A surface rich in charged and small polar side chains gives a binder little to bury, so any partner must make use of scarce nonpolar patches while accommodating both acids and bases. Such a site lies on the lipocalin/cytosolic fatty-acid binding domain-containing protein of Pomacea canaliculata, where it spans helix, strand and loop.

Target sequence: MEAYTGTWELVKEESTGVEEFIEAYADMPDMEKKRLRHSSSTLTYRRDGDQWFVDSVSGDRTDTMELCLGKEYSYEFGSSEAKATATIENGKIVGTHTSKDKVIKSVSYITGDRLIMEITANGVTMVTKYKRQS

The starting design is a helical minibinder of 92 residues: SLVSRLRRRLYAIMEELFEEYTEGLDEEEDIDLRLAAYEKQMNFLNDLGRRAREYEREGLSEEEIEERLVEEFEEFAREQLEEVRRRARERQ

Backbone model:
């Protein structure tokens, strides 16, 4: 987990599978589709005591999740509530997000100078990549 | 629940205001304005539970809480859209 520490910014031009993912999700709220297509974001991994946290920042919106304990976090996804949990498994961060009847799975890991996030809905995976912010 | 119903209602108001403030904009301007405002307005929605509980402790009924929060959200959302639009014009 120490390798994740710090702030990572999205390298949007290296994303793949975004439109396919949106289509496979089906019924994604219009503003969430626009955010996924067009917004920049950062991820900050930090430790507080024995617990790890990730802060996801997009514009003025910050969402914070506690890692490793499976604690459920709630956030707004379009007009609905979404819930997420995250755990650490074999050096990778594994997340589950649910909203209504939809389920999204994510797996994050570091390779080279990139943090990779593989995000899957209905068997279709998009990949986003982040670089360290100096 | 009150919070779930409010969330849906406020989201609908947000969308109506987006249509109002983007009338006549080209596609890029439309997208930029909506995204800049969306993140801040969603923060308000994320805070609904806390705001509603505070009003419940003050003794307001669910109807009074809903009416108050709708008014507060609309005022907040219009201020944010005006600010985003003003900043966009200043960059031109």
């Amino acid at each position: 987990m120490e390798a994740y520490t710090g702030t990572w910014e999205l390298v949007k031009e290296e994303s793949t599978g975004v439109e396919e993912f949106i289509e496979a999700y089906a019924d994604m709220p219009d503003m969430e589709k626009k955010r996924l297509r067009h917004s920049s974001s950062t991820l900050t991994y930090r430790r507080d005591g024995d617990q790890w946290f990730v802060d996801s920042v997009s514009g003025d919106r910050t969402d914070t999740m506690e890692l490793c304990l499976g604690k459920e976090y709630s956030y707004e996804f379009g007009s609905s509530e979404a819930k997420a949990t995250a755990t650490i498994e074999n050096g990778k961060i594994v997340g589950t997000h649910t909203s209504k009847d939809k389920v999204i799975k994510s797996v994050s890991y570091i390779t080279g100078d990139r943090l990779i996030m593989e995000i899957t809905a209905n068997g279709v995976t998009m990949v986003t990549k982040y670089k360290r912010q100096s | 629940s009150l919070v779930s119903r409010l969330r849906r209602r406020l989201y609908a108001i947000m969308e109506e205001l987006f249509e109002e403030y983007t009338e006549g904009l080209d596609e890029e301007e439309d997208i930029d304005l909506r995204l800049a405002a969306y993140e801040k307005q969603m923060n308000f929605l994320n805070d609904l539970g806390r705001r509603a509980r505070e009003y419940e402790r003050e003794g307001l009924s669910e109807e009074e809480i809903e009416e108050r929060l709708v008014e507060e959200f609309e005022e907040f959302a219009r201020e944010q859209l005006e600010e985003v639009r003003r900043r966009a014009r200043e960059r031109q």

Nothing here is measured in a laboratory; the structures and the effects of substitutions are all computed predictions. Each variant is built on, and compared with, the best design so far, called the template. Target residues are labelled as such, and all others belong to the binder.

The substitution p.Tyr38Phe removes the hydroxyl from a helix 2 residue that lies against target Met31 and Glu32 and hydrogen-bonds to the latter. This variant ranks far worse than the starting design. No reliable binding arrangement emerges, and since the ring is preserved, the missing hydrogen bond to the carboxylate is the likely cause.

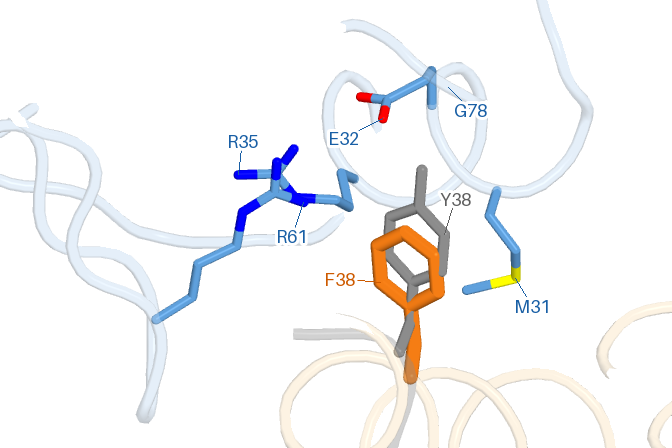
The p.Tyr38Phe site with target Met31, Glu32 and Arg35, showing the old side chain in gray, the new one in orange and target residues in blue. Throughout, dashed lines are the polar contacts of just the one model drawn; only those that persist from model to model count as bonds in the text.

In one variant, p.Arg7Leu accompanies p.Leu35Met. Arg7, in helix 1, forms a salt bridge with target Glu76 and touches target Ser79 and Ser80, while Leu35, in helix 2, rests on target Lys34, Arg35 and His38. Together the substitutions are predicted to impair binding severely. The binder cannot be placed with confidence. Either the lost charge or the exchange of a branched side chain for a more flexible one could be responsible.

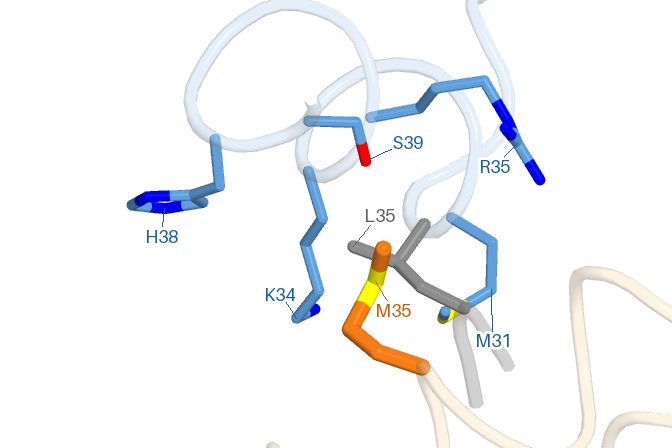
The p.Leu35Met site with target Lys34, Arg35 and His38.

The charge reversal p.Glu39Arg affects a helix 2 residue that pairs with target Arg35, hydrogen-bonds to target Ser58 and contacts target Arg61. The variant ranks better and becomes the template. Arg39 reaches target Asp63 and Met65, although it sits near the like charge of target Arg35. Leu35 adds a contact with target Arg61, and Arg91 forms a salt bridge with target Asp60 as Lys40 loses its packing there. With both charges present on this patch, the new partners plausibly outweigh the repulsion.

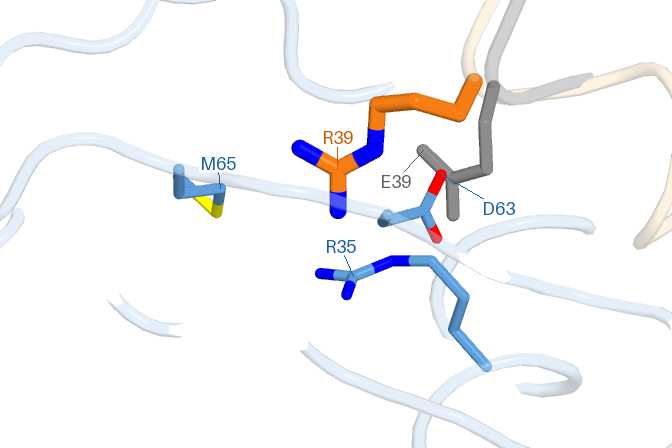
The p.Glu39Arg site with target Arg35, Asp63 and Met65, the earlier binder superposed on the new pose.

Leu45, in helix 2, lies against target Glu76, and p.Leu45Gln makes it polar at a similar size. A large impairment of binding is predicted. Gln45 keeps no stable contact with the target, the binder shifts, and Arg7 leaves target Ser79 and Ser80. Leucine may help to seat the helices in a way that an amide cannot.

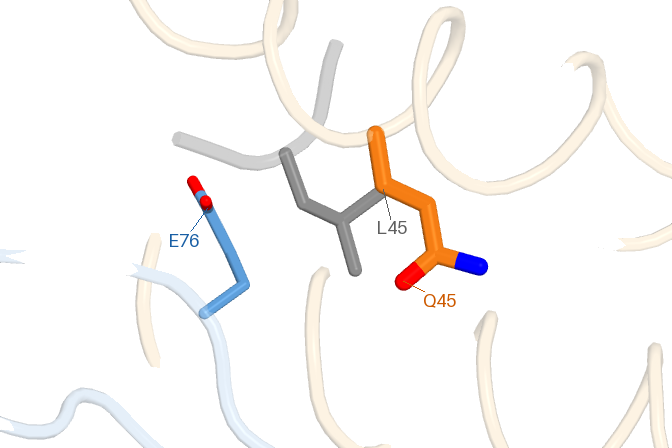
The p.Leu45Gln site with target Glu76.

Another variant combines p.Arg7Leu with p.Leu35Val, altering the salt-bridge partner of target Glu76 and the leucine that now touches target Lys34, Arg35, His38 and Arg61. It ranks far below the template, and its placement is uncertain. Valine is shorter and less favorable in a helix, but both variants at position 35 also lack Arg7, so the effects cannot be separated.

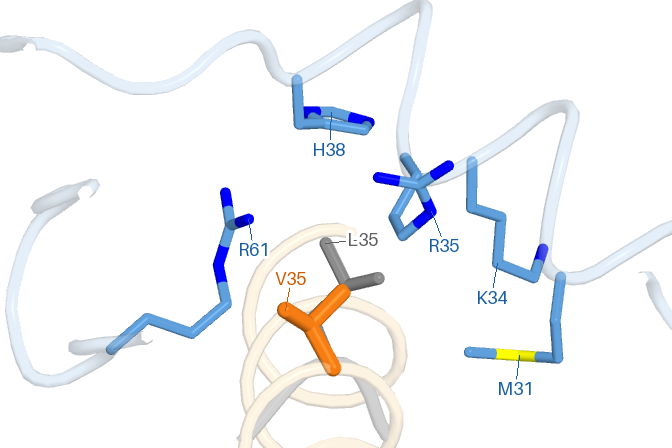
The p.Leu35Val site with target Lys34, Arg35, His38 and Arg61, the variant superposed on the template's pose.

The pair p.Arg7Gly and p.Tyr11Trp removes the side chain that meets target Glu76, Ser79 and Ser80 and enlarges a helix 1 ring that covers target Gly78 and Ser79. Predicted binding is greatly impaired. No dependable model of the complex results. Glycine gives up the salt bridge and may loosen the helix, while tryptophan may be too bulky for the loop; either could suffice.

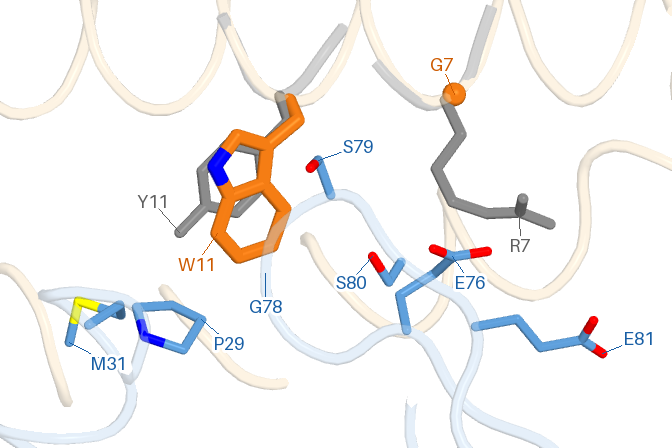
The p.Arg7Gly and p.Tyr11Trp sites with target Glu76, Gly78, Ser79 and Ser80.

Alone, p.Tyr11Arg replaces the ring over target Gly78 and Ser79 with a flexible cation. The variant ranks much worse, with no trustworthy pose. Glycine leaves the loop backbone exposed, and a flat ring probably covers it better than arginine does, even with acidic residues nearby.

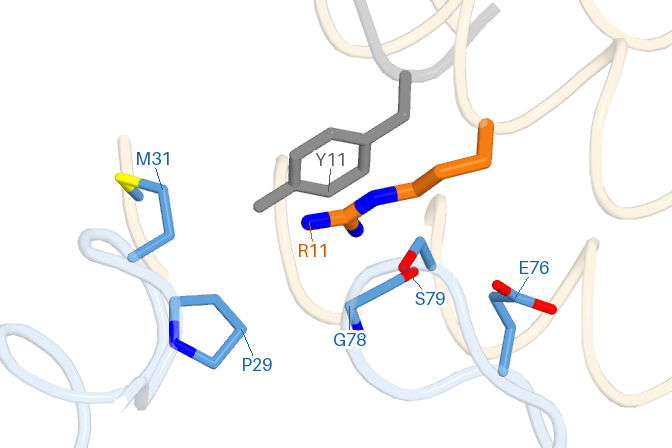
The p.Tyr11Arg site with target Pro29, Glu76, Gly78 and Ser79.

With p.Tyr11Ser, the same residue over target Gly78 and Ser79 keeps a hydroxyl but loses its ring. This too is predicted to impair binding heavily, and the binder finds no well-defined position. Taken with the arginine result, it suggests that the loop needs the broad surface of tyrosine and that polarity alone is insufficient.

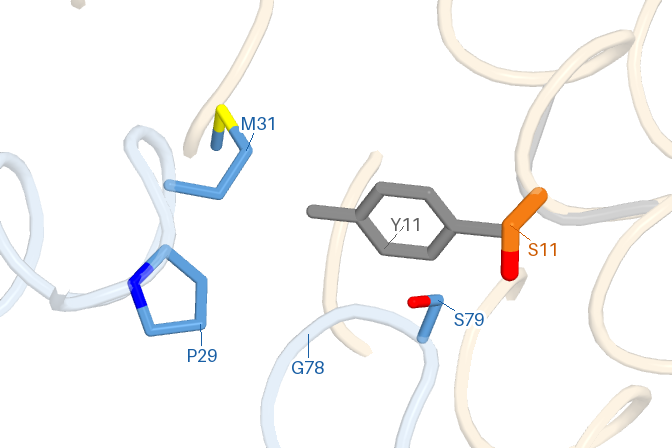
The p.Tyr11Ser site with target Gly78 and Ser79, the variant superposed on the template's pose.

The substitution p.Leu45Tyr puts an aromatic ring in place of the leucine touching target Glu76. The ranking is far worse, and no credible arrangement is obtained. Since neither glutamine nor tyrosine is tolerated, the position appears to prefer a compact aliphatic side chain in this template.

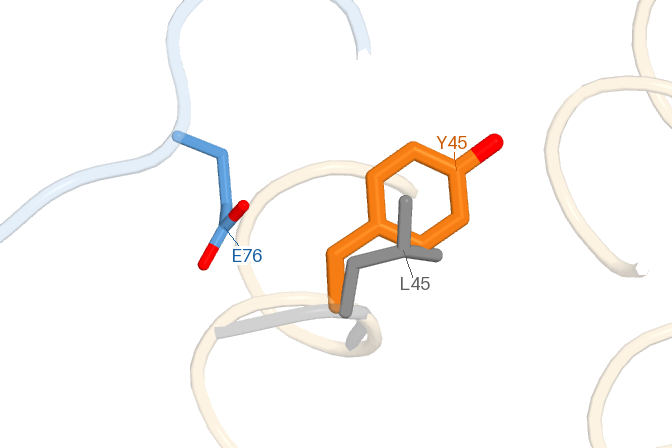
The p.Leu45Tyr site with target Glu76, the variant superposed on the template's pose.

In helix 1, p.Arg8Phe changes a residue that only grazes target Ser79. The variant ranks worse. Phe8 makes the same marginal contact, while Arg34 loses target Met31 and Arg91 loses its salt bridge with target Asp60. The local contacts do not explain these distant changes, although removing a cation near an acidic patch may contribute.

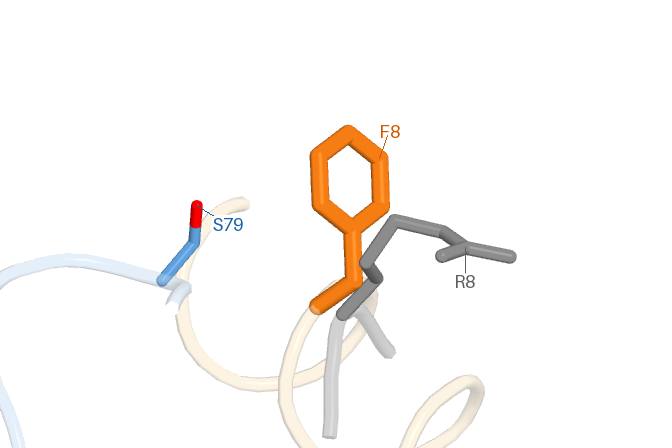
The p.Arg8Phe site with target Ser79.

Arg34, in helix 2, lies against target Met31 and Lys34, and p.Arg34Ile makes it shorter and nonpolar. The substitution is predicted to improve binding and is carried forward with Arg39. Ile34 only brushes target Met31, but Glu27 now forms a salt bridge with target Lys34, Ile31 packs against that lysine, and Asp32 hydrogen-bonds to target Ser58. Arg39 is no longer close to target Arg35, while Leu35 loses target His38 and Leu45 loses target Glu76. Removing a positive charge beside the lysine probably matters more than any contact made by isoleucine itself.

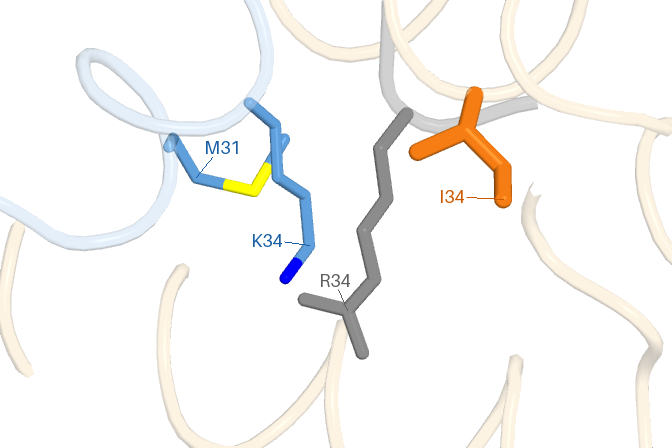
The p.Arg34Ile site with target Met31 and Lys34.

A further variant joins p.Phe18Tyr to p.Arg39Glu, which restores the original residue. Phe18, in helix 1, rests on target Met31, and Arg39 in this template forms a salt bridge with target Asp63. The combination ranks better, and both substitutions enter the template. Tyr18 stays on the methionine, and Glu39 regains its hydrogen bond to target Ser58 and its contact with target Arg61. The binder shifts: Arg8 takes over the salt bridge with target Glu76 from Arg7 and packs against target Ser79, while Asp32 leaves target Ser58. Neither substitution can be credited alone. The better charge at position 39 may depend on the rest of the binder, or Tyr18 may compensate for the reversion.

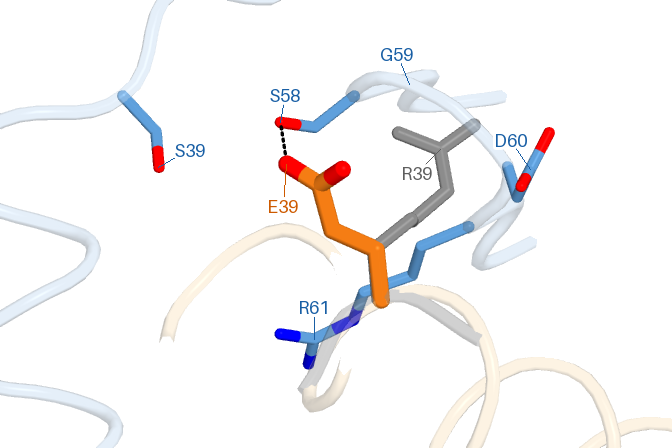
The p.Arg39Glu site with target Ser58, Asp60 and Arg61, the earlier binder superposed on the new pose.

With p.Glu39Phe, a ring replaces the carboxylate that engages target Ser58 and Arg61. The result ranks below the template. Phe39 lies against target Arg35, Arg61 and Asp63, and the binder moves so that Arg7 again pairs with target Glu76 while Arg8 disengages. Unlike glutamate or arginine, phenylalanine offers these polar groups no conventional hydrogen bond or salt bridge, which likely accounts for the decline.

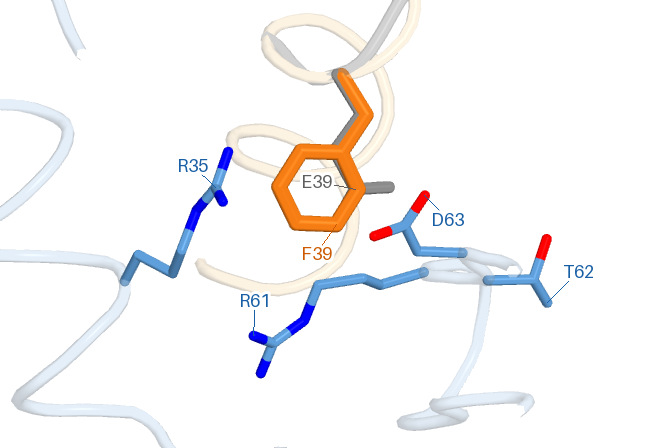
The p.Glu39Phe site with target Arg35, Arg61 and Asp63, the earlier binder superposed on the new pose.

The substitution p.Ile31Tyr enlarges a helix 2 residue that sits against target Lys34 and His38. Binding is predicted to be substantially impaired. Tyr31 retains only the histidine, and Arg8 loses target Glu76 and Ser80. New polar contacts, including a salt bridge from Glu39 to target Arg61, do not compensate. The ring may fit this spot poorly and disturb the seating of both helices.

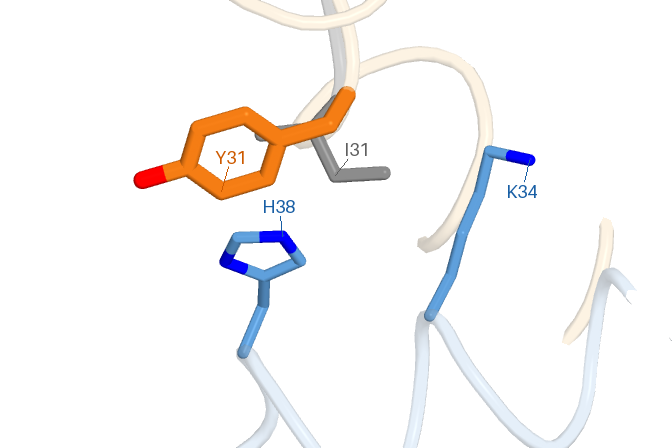
The p.Ile31Tyr site with target Lys34 and His38.

Met42, in helix 2, now contacts target Arg61, and p.Met42Ala trims it to a methyl group. This variant ranks far worse. Ala42 still touches the arginine, and Ser4, Glu39 and Asn43 gain contacts, but Arg8 again loses target Glu76 and Ser80. The bulk of methionine probably fills space that keeps the interface in register.

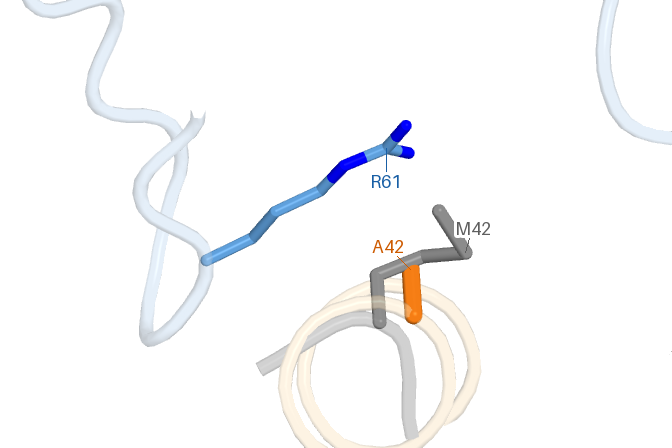
The p.Met42Ala site with target Arg61.

The substitutions p.Leu2Arg, in helix 1, and p.Gln41Leu, in helix 2, alter residues with no persistent target contact. Together they are predicted to improve binding, and both are retained. Neither new side chain engages the target steadily, and the only gain is a contact between Glu39 and target Asp60. The interface does not explain the result; an effect on the binder's own fold or charge is possible.

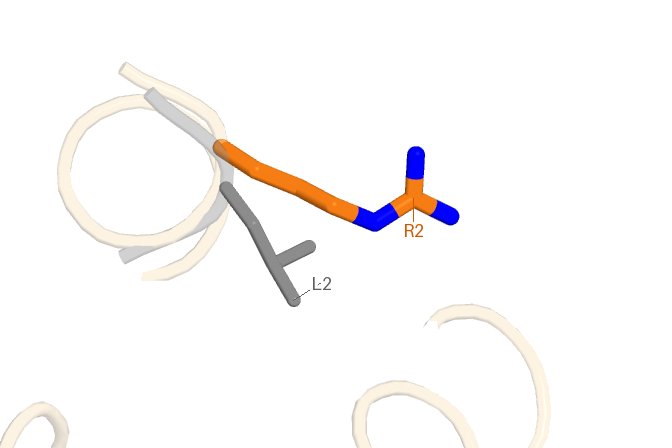
The p.Leu2Arg site, with no target residue close enough to be drawn.

This variant is the best overall and ranks far better than the starting design, with a confidently predicted interface. It carries p.Leu2Arg, p.Phe18Tyr, p.Arg34Ile and p.Gln41Leu, and position 39 is glutamate once more.

Final sequence: SRVSRLRRRLYAIMEELYEEYTEGLDEEEDIDLILAAYEKLMNFLNDLGRRAREYEREGLSEEEIEERLVEEFEEFAREQLEEVRRRARERQ

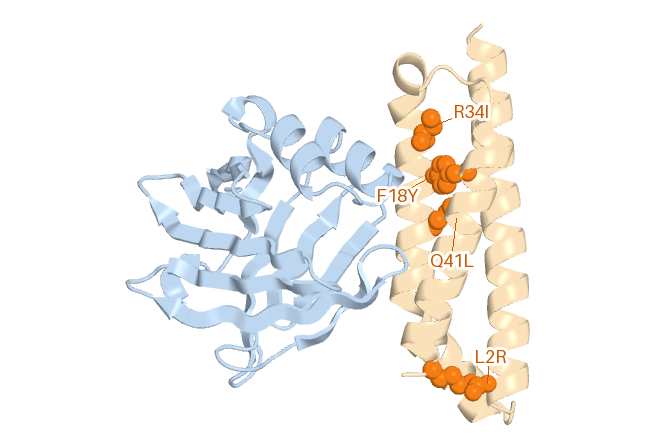
The final complex, with the target in pale blue, the binder in pale orange and side chains that differ from the start as orange spheres.

The predictions favor a binder that holds the target's helix and its Glu76 to Ser80 segment at the same time. On the helix, they favor Tyr38 hydrogen-bonded to target Glu32, an aromatic residue at position 18 on target Met31, and aliphatic Ile31 against target Lys34 and His38. Leu35 packs alongside, though it is never tested alone. Uncharged isoleucine at position 34 appears to leave target Lys34 free to pair with Glu27. On the other segment, they favor Tyr11 over target Gly78 and Ser79, and an arginine at position 7 or 8 paired with target Glu76. Facing the strands, position 39 does best with a charged, hydrogen-bonding side chain, and Met42 supplies bulk against target Arg61. Leucine is preferred at position 45, although it has no steady contact in the final model. The predictions disfavor losing the Tyr38 hydroxyl or the Tyr11 ring, shortening Met42, making position 45 polar, and introducing the aromatic residues tried at positions 8, 31, 39 and 45.